The target is a Roadblock/LAMTOR2 domain-containing protein from Bacteria candidate phyla.

Target sequence: MIKEILEKIMEISGVKGVEAITKDGLVIEKLFYENETSDVLGAMVAKINREMEMSIGRSTDTLPIFSTIYTNKHEVLFISKEKFIIVVLAEKNVNIGALIIQIKSVASQIQSQI

Starting minibinder: MKDLSLPFYEYDSDTKEIVPLTFRLERVEIKDGIATLDFYGIVRGNDIIIRVEIPEETYRRVAQ

A model of the two together, with the target as the first chain:
């Protein structure tokens, strides 16, 4: 189940929330500690991802491997697959290396089930 | 190289208008077949960095 797979990311200290979204930004599944506006975050990431794919020239094997948005308050990490995107909202002090590894692992697990 | 950018548009709920945004490529690091690109922009007065990992060959294609 996608929700159980996403829970692994929530175990990392500093993670505020995780969601799986469609490529057009609709939420498939979400887990957030606080009542956040996950729909707005998903739509923003989908738009950013779409612009990156258009600017960089999409092919299946040459898409961005991983993306991070650094702001002054939070970090938004995401990985785009063919049919979905995993999006994570994290505090700036998160162990970003461990988080990236887990996000990649989670994305692969979800990809293998669909 | 420095011409590479990510064009964006953002909805500003305060003004009810779409605001054009451009993130300019500020840095490229190539290591072990991976190009890490940092795009820089300012959104509502805040500095934003978008860091993207792509395969090196993909970077070479878009950089011409």

All structures and outcomes here are computed predictions, plausible but untested by experiment.

## Variant 1: T58N

T58N, in the binder's helix, leaves computed binding about where it was. Threonine rests against target T62, and asparagine, another small polar residue, does the same. Binder P55 loses its own contact with T62 at no apparent cost. The starting design remains the current lead.

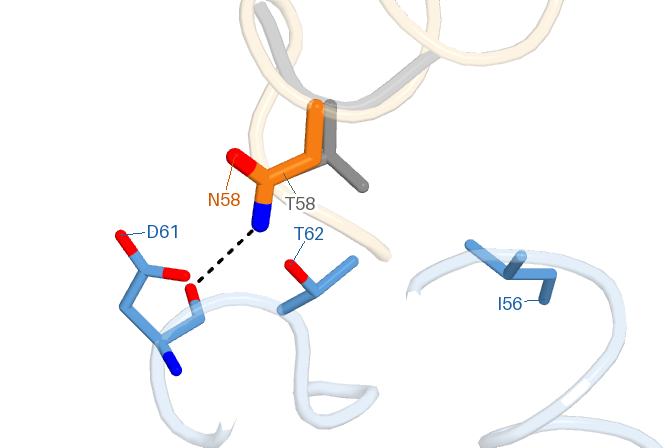
T58N beside target I56, D61 and T62, with the old side chain in gray, the new one in orange and the target's residues in blue. Throughout, dashed lines are the polar contacts of just the one model drawn; only those that persist from model to model count as bonds in the text.

## Variant 2: R24E+R27S+T58F

With R24E+R27S+T58F, computed binding goes down, and none of the three is kept. Neither arginine, both on the binder's second strand, has a steady target contact to lose, while T58 lies against target T62. The variant cannot be placed reliably on the target, so there are no new contacts to interpret. The loss of positive charge and the bulky ring are both possible causes.

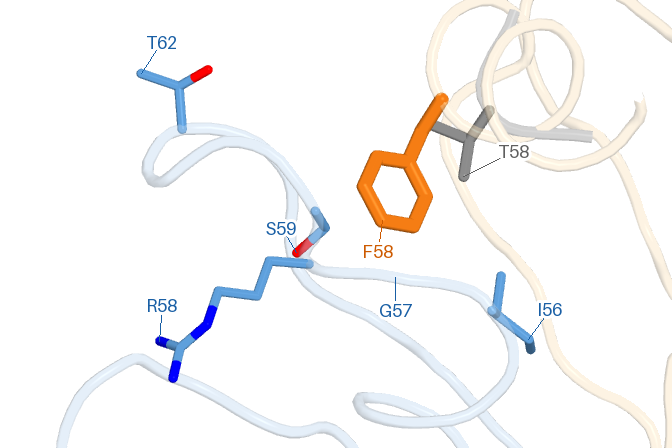
T58F near target I56, G57, R58, S59 and T62.

## Variant 3: Y11P

The loop replacement Y11P sends computed binding sharply up. Tyrosine has no stable partner on the target, whereas proline sits against target H74 and L89, and the whole binder shifts. Along its first strand, L4 now reaches target M52, P7 meets target K47, and F8 trades target I48 for M44. Binder E53 gives up a salt bridge to target K104.

Proline restricts the backbone and offers a compact nonpolar ring, so it may both shape the loop and seat it on the target. This variant becomes the current lead.

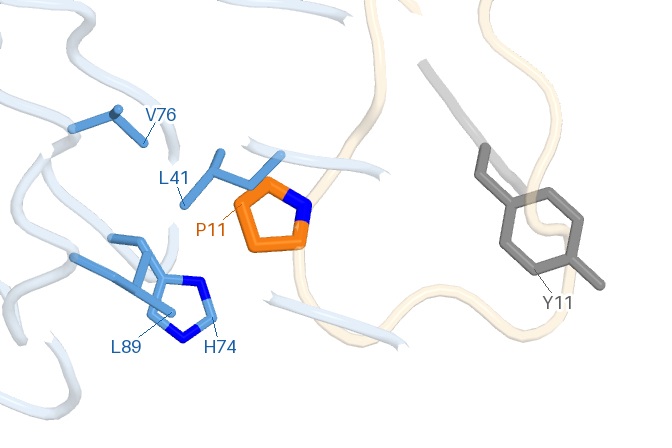
Y11P with target L41, H74, V76 and L89, the old binder superimposed on the new pose.

## Variant 4: F39Y

Adding F39Y, on the third strand, takes computed binding up. Either ring lies against target M52, and the new hydroxyl has no evident hydrogen-bond partner on the target. The differences are elsewhere: binder L6, I50 and E53 gain contacts with target M44, I48 and F66, respectively, while binder L4, L6 and P7 let go of target M52, E51 and K47. The benefit may therefore come from a small resettling of the interface. F39Y joins Y11P in the current lead.

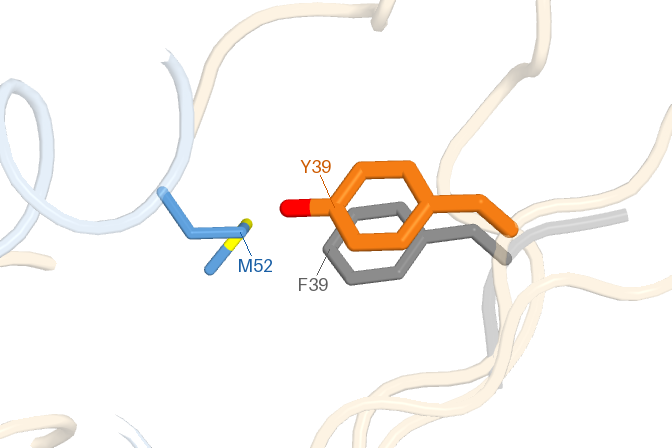
F39Y next to target M52.

## Variant 5: I50L

I50L, in the middle of the fourth strand, brings computed binding down. This strand pairs with the edge of the target's sheet, and its isoleucine fits against target I48 and I69. Leucine only grazes target S67, T68 and I69. Binder L6 and F8 also lose target M44, although L6 and P7 pick up contacts farther along that helix. The two side chains are similarly hydrophobic, which points to shape as the problem in this setting. The current lead keeps I50.

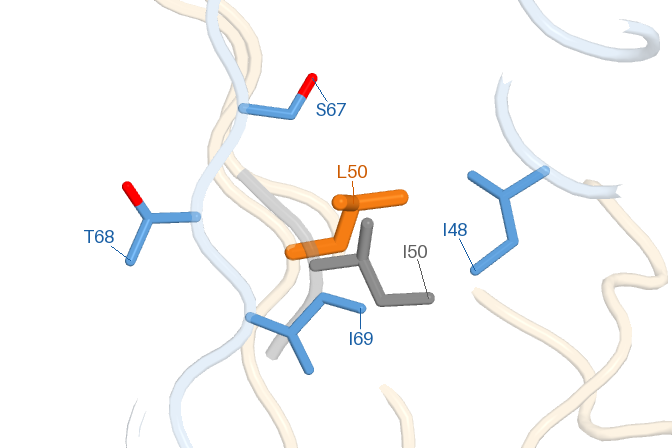
I50L among target I48, S67, T68 and I69.

## Variant 6: L6V+E10D+I50L

When the same replacement comes as part of L6V+E10D+I50L, computed binding goes up. L50 now holds target I48, though without isoleucine's contact to I69. On the first strand, V6 touches target K47 and I48, where leucine touches M44 and I48. In the loop, D10 only brushes target T71, as glutamate does, but its neighbors change. Binder P11 gains T71, and binder D12 forms hydrogen bonds to T71 and the backbone of target N72 while escaping the like charge of target E34.

Since I50L alone is unfavorable, L6V, E10D or both probably accommodate or outweigh it, perhaps through a better-seated loop. All three pass into the current lead.

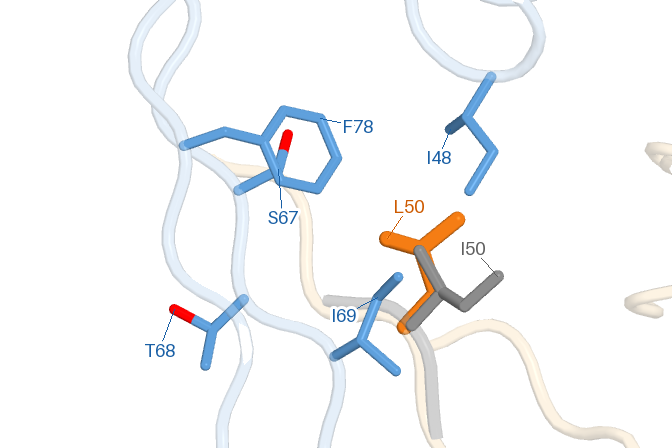
I50L in the combined variant, with target I48, S67, T68, I69 and F78.

## Variant 7: K16N

K16N, in a binder loop, makes no real difference to computed binding. Lysine's salt bridge with target E36 gives way to a contact between asparagine and target V40. Either the bridge is worth little, as is common near solvent, or the new contact makes up for it. The current lead retains lysine.

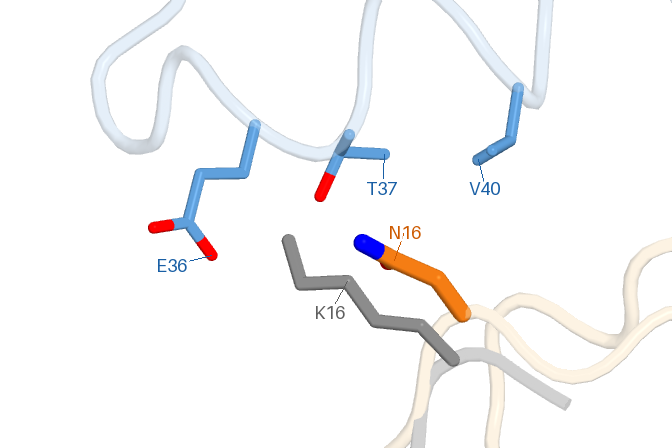
K16N alongside target E36, T37 and V40.

## Variant 8: P7Y

After P7Y on the first strand, computed binding holds level. Proline only skims target M44 and K47, and tyrosine skims M44 alone. The larger ring apparently finds nowhere to bury itself, and it is not carried forward.

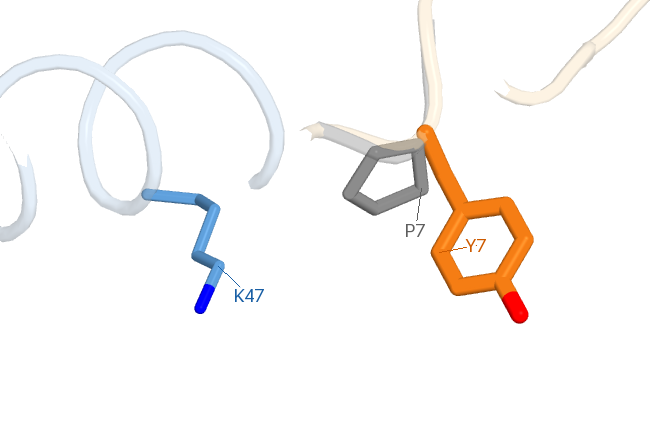
P7Y near target K47.

## Variant 9: S5E+K16I+D47I

S5E+K16I+D47I drives computed binding far down. E5 gains a backbone hydrogen bond with target K47, I16 exchanges the bridge to target E36 for contact with V40, and I47 grazes only target Y70, where aspartate also brushes T71 and N72. Binder N46 loses its hydrogen bond to N72, binder F8 loses target I69, and binder D14 comes close to the like-charged target E34.

K16N suggests that the missing bridge is not enough to explain the drop. Charge repulsion or a disturbed start to the fourth strand could contribute, but no single replacement can be blamed. The current lead stands.

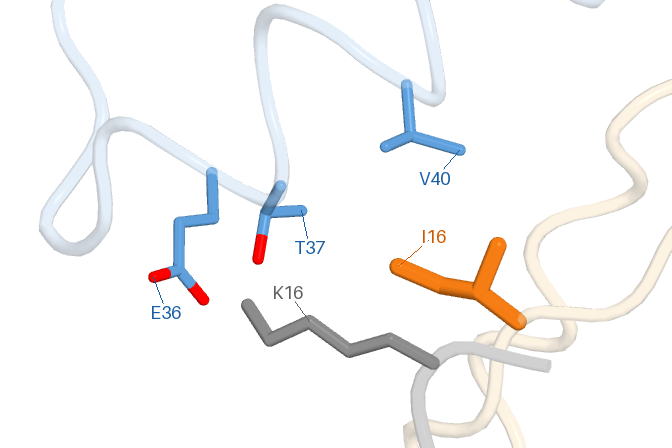
K16I facing target E36, T37 and V40.

## Variant 10: I48V+L50K+V52I

Changing the fourth strand by I48V+L50K+V52I moves computed binding down. Binder V48 and I52 preserve the contacts with target T71 and M52, although binder Y39 loses M52. K50 reaches target I48 and I69, placing a charged side chain among hydrophobic ones. That makes lysine the chemical suspect, though this variant alone cannot separate the three. None is kept.

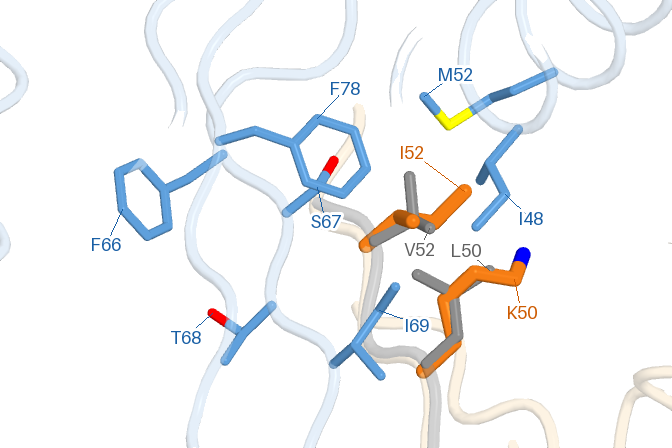
L50K+V52I among target I48, M52, I69, F78 and their neighbors.

## Variant 11: I54F

With I54F, at the end of the fourth strand, computed binding is essentially unchanged. Isoleucine contacts target I56 and I65, while phenylalanine spans M52, I56 and P64, and binder E53 adds a backbone hydrogen bond with target I65. The patch seems to have room for a larger hydrophobic group without rewarding it, so I54 stays.

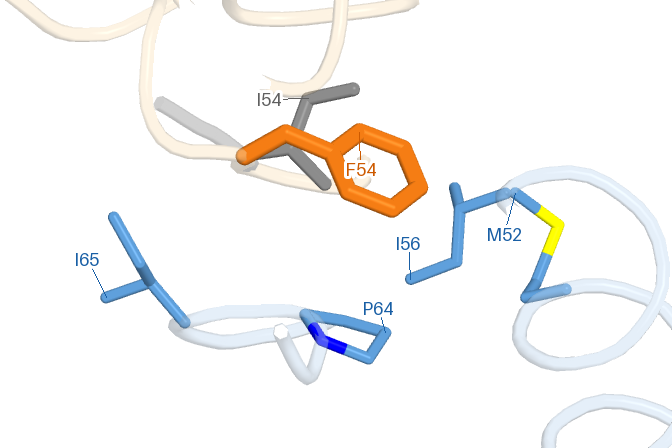
I54F against target M52, I56, P64 and I65.

## Variant 12: P7M+D47H+R51Y

P7M+D47H+R51Y also leaves computed binding level with the current lead, which is retained. Binder positions 7 and 47 remain at the fringe of the interface. Y51 does what arginine does, pairing its backbone with target T68 and laying its side chain on target Y70. Main-chain hydrogen bonds need no particular side chain, which probably explains the tolerance there.

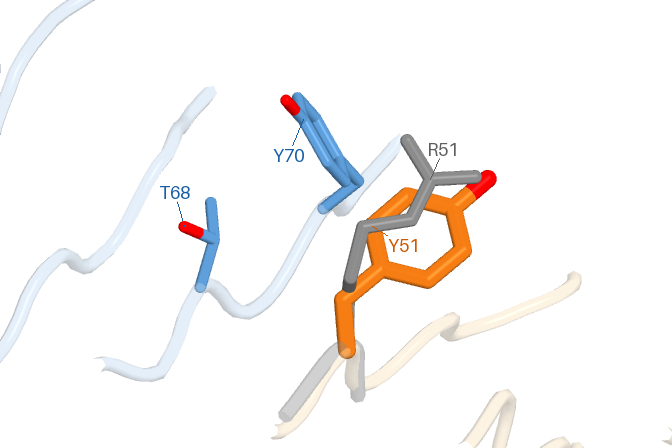
R51Y beside target T68 and Y70.

## Variant 13: V62I

The helix replacement V62I scarcely moves computed binding. Both side chains meet target I56, and the extra carbon finds no new partner. Binder Y39 loses target M52 and binder T58 loses I56, without an evident net penalty. Valine remains in the current lead.

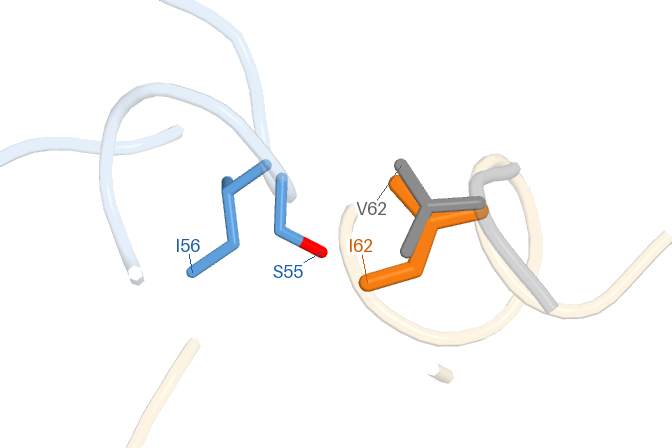
V62I near target S55 and I56.

## Variant 14: L50K

With L50K alone, computed binding goes down. Lysine keeps leucine's contact with target I48 and adds I69, while binder R51 slips off target Y70. Its hydrocarbon stem can lie along these nonpolar residues, but taking its charged tip out of water probably costs more than the packing returns. The lysine could thus be enough to account for variant 10. Leucine stays.

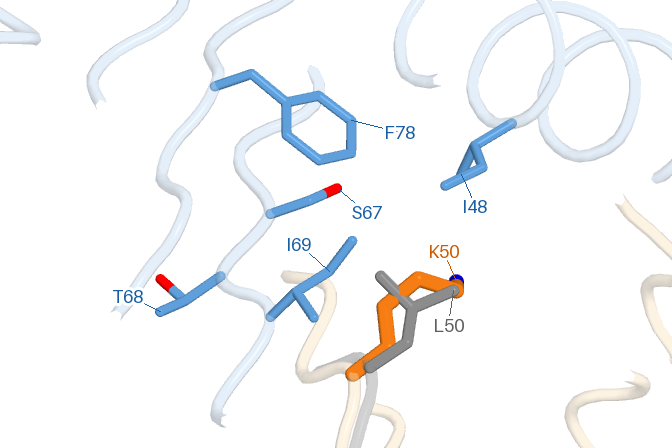
L50K surrounded by target I48, S67, T68, I69 and F78.

## Variant 15: D12E

D12E lengthens a loop side chain by one methylene, and computed binding goes down. Aspartate hydrogen-bonds to target T71 and H74 and to the backbone of N72 and K73. Glutamate loses that network, instead leaning on H74 and forming a salt bridge with the target's K16. Binder P11 also loses T71. With the charge unchanged, the likely issue is reach: the shorter side chain puts its carboxylate where this target turn can surround it. The current lead keeps D12.

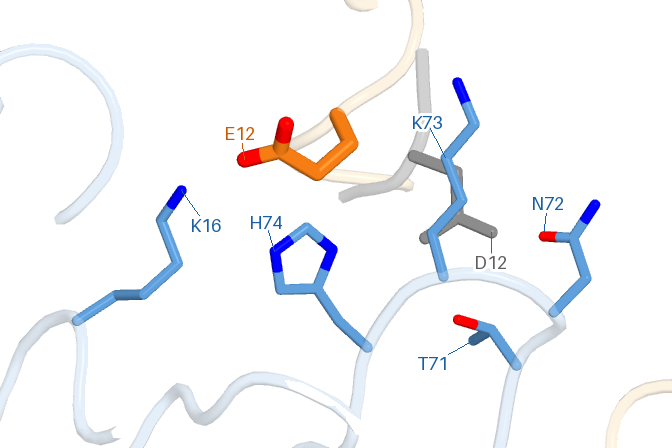
D12E with target K16, T71, N72, K73 and H74.

## Variant 16: I49V

Trimming a fourth-strand side chain with I49V leaves computed binding much the same. Valine preserves both the backbone pairing and the side-chain contact with target Y70. Both residues are beta-branched and suit a strand, so the extra carbon appears dispensable. The current lead is unchanged.

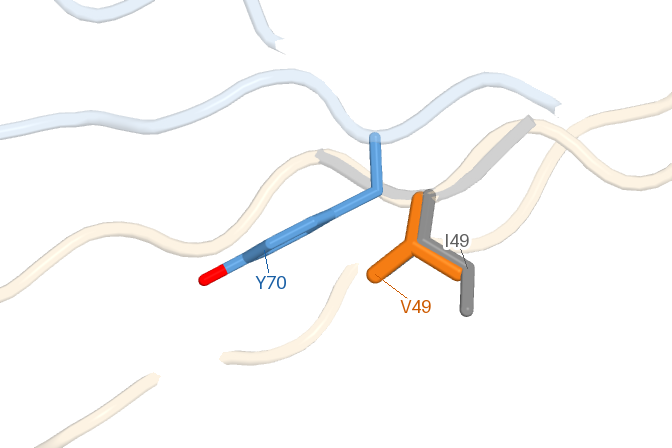
I49V next to target Y70.

## Variant 17: F8L+K16I+L50D

F8L+K16I+L50D takes computed binding steeply down. The binder shifts, and L8 merely brushes target T71, where phenylalanine rests on M44 and I69. I16 leaves target E36 for M44 and L89. D50 hydrogen-bonds to target S67 and touches I69, but gives up target I48.

A carboxylate in that nonpolar site and the loss of the aromatic ring are both plausible costs. K16I also appears in variant 9 and is never tested alone, so it cannot be cleared. The variant is set aside.

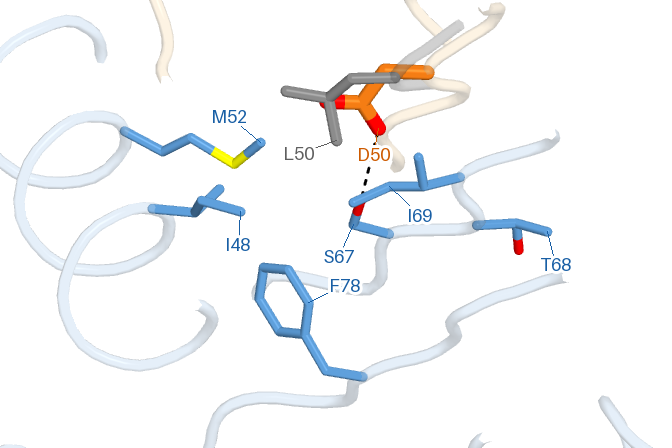
L50D amid target I48, M52, S67, T68, I69 and F78.

## Variant 18: E53Q

E53Q removes a charge from the fourth strand, and computed binding stays about level. Glutamine keeps the backbone hydrogen bond with target F66 but no longer lies against that residue, and binder T58 loses target I56 and T62. The backbone pairing seems to matter more here than the charge. The current lead retains E53.

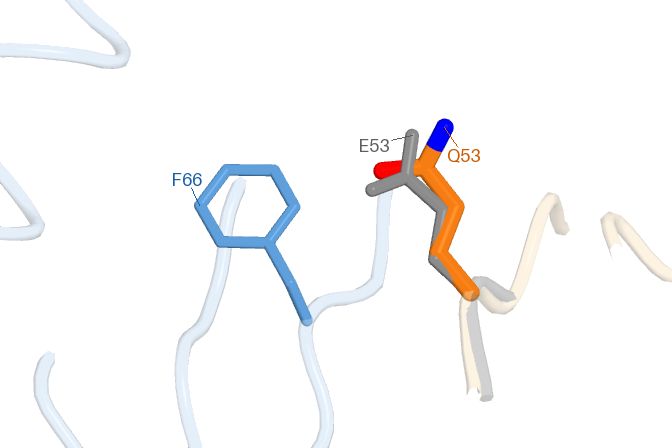
E53Q beside target F66.

## The best design and what the target favors

The best design overall is variant 6, which carries L6V+E10D+Y11P+F39Y+I50L relative to the start. Its computed binding is far above the starting design's, and its interface is predicted with confidence.

Final sequence: MKDLSVPFYDPDSDTKEIVPLTFRLERVEIKDGIATLDYYGIVRGNDIILRVEIPEETYRRVAQ

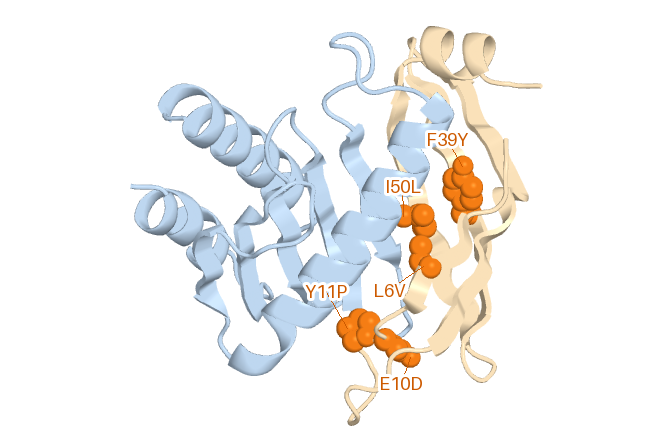
The final complex, with the target in pale blue, the binder in pale orange and the side chains that differ from the start as orange spheres.

The predictions favor a binder that extends the target's sheet, with the backbones of binder residues 49, 51 and 53 paired to target Y70, T68 and F66. Side chains at those positions tolerate some change. Alongside, the target's helix calls for a hydrophobic face: binder V6, F8 and L50 cover target M44 and I48, Y39 and V52 meet target M52, and I54 and V62 meet target I56. Tyrosine is favored over phenylalanine at 39, while leucine at 50 comes out ahead only in the company of L6V+E10D.

In the binder's loop, the predictions favor proline at 11, against target T71 and H74, and a short aspartate at 12 to hydrogen-bond with that same turn. Nearby, binder Y9 lies on target T37, V40 and L41.

The changes to avoid are a charge at binder position 50 and a longer acid at 12, with caution also due for the combinations containing K16I or T58F. Extra bulk at 7, 54 or 62 is tolerated but brings no predicted gain in binding.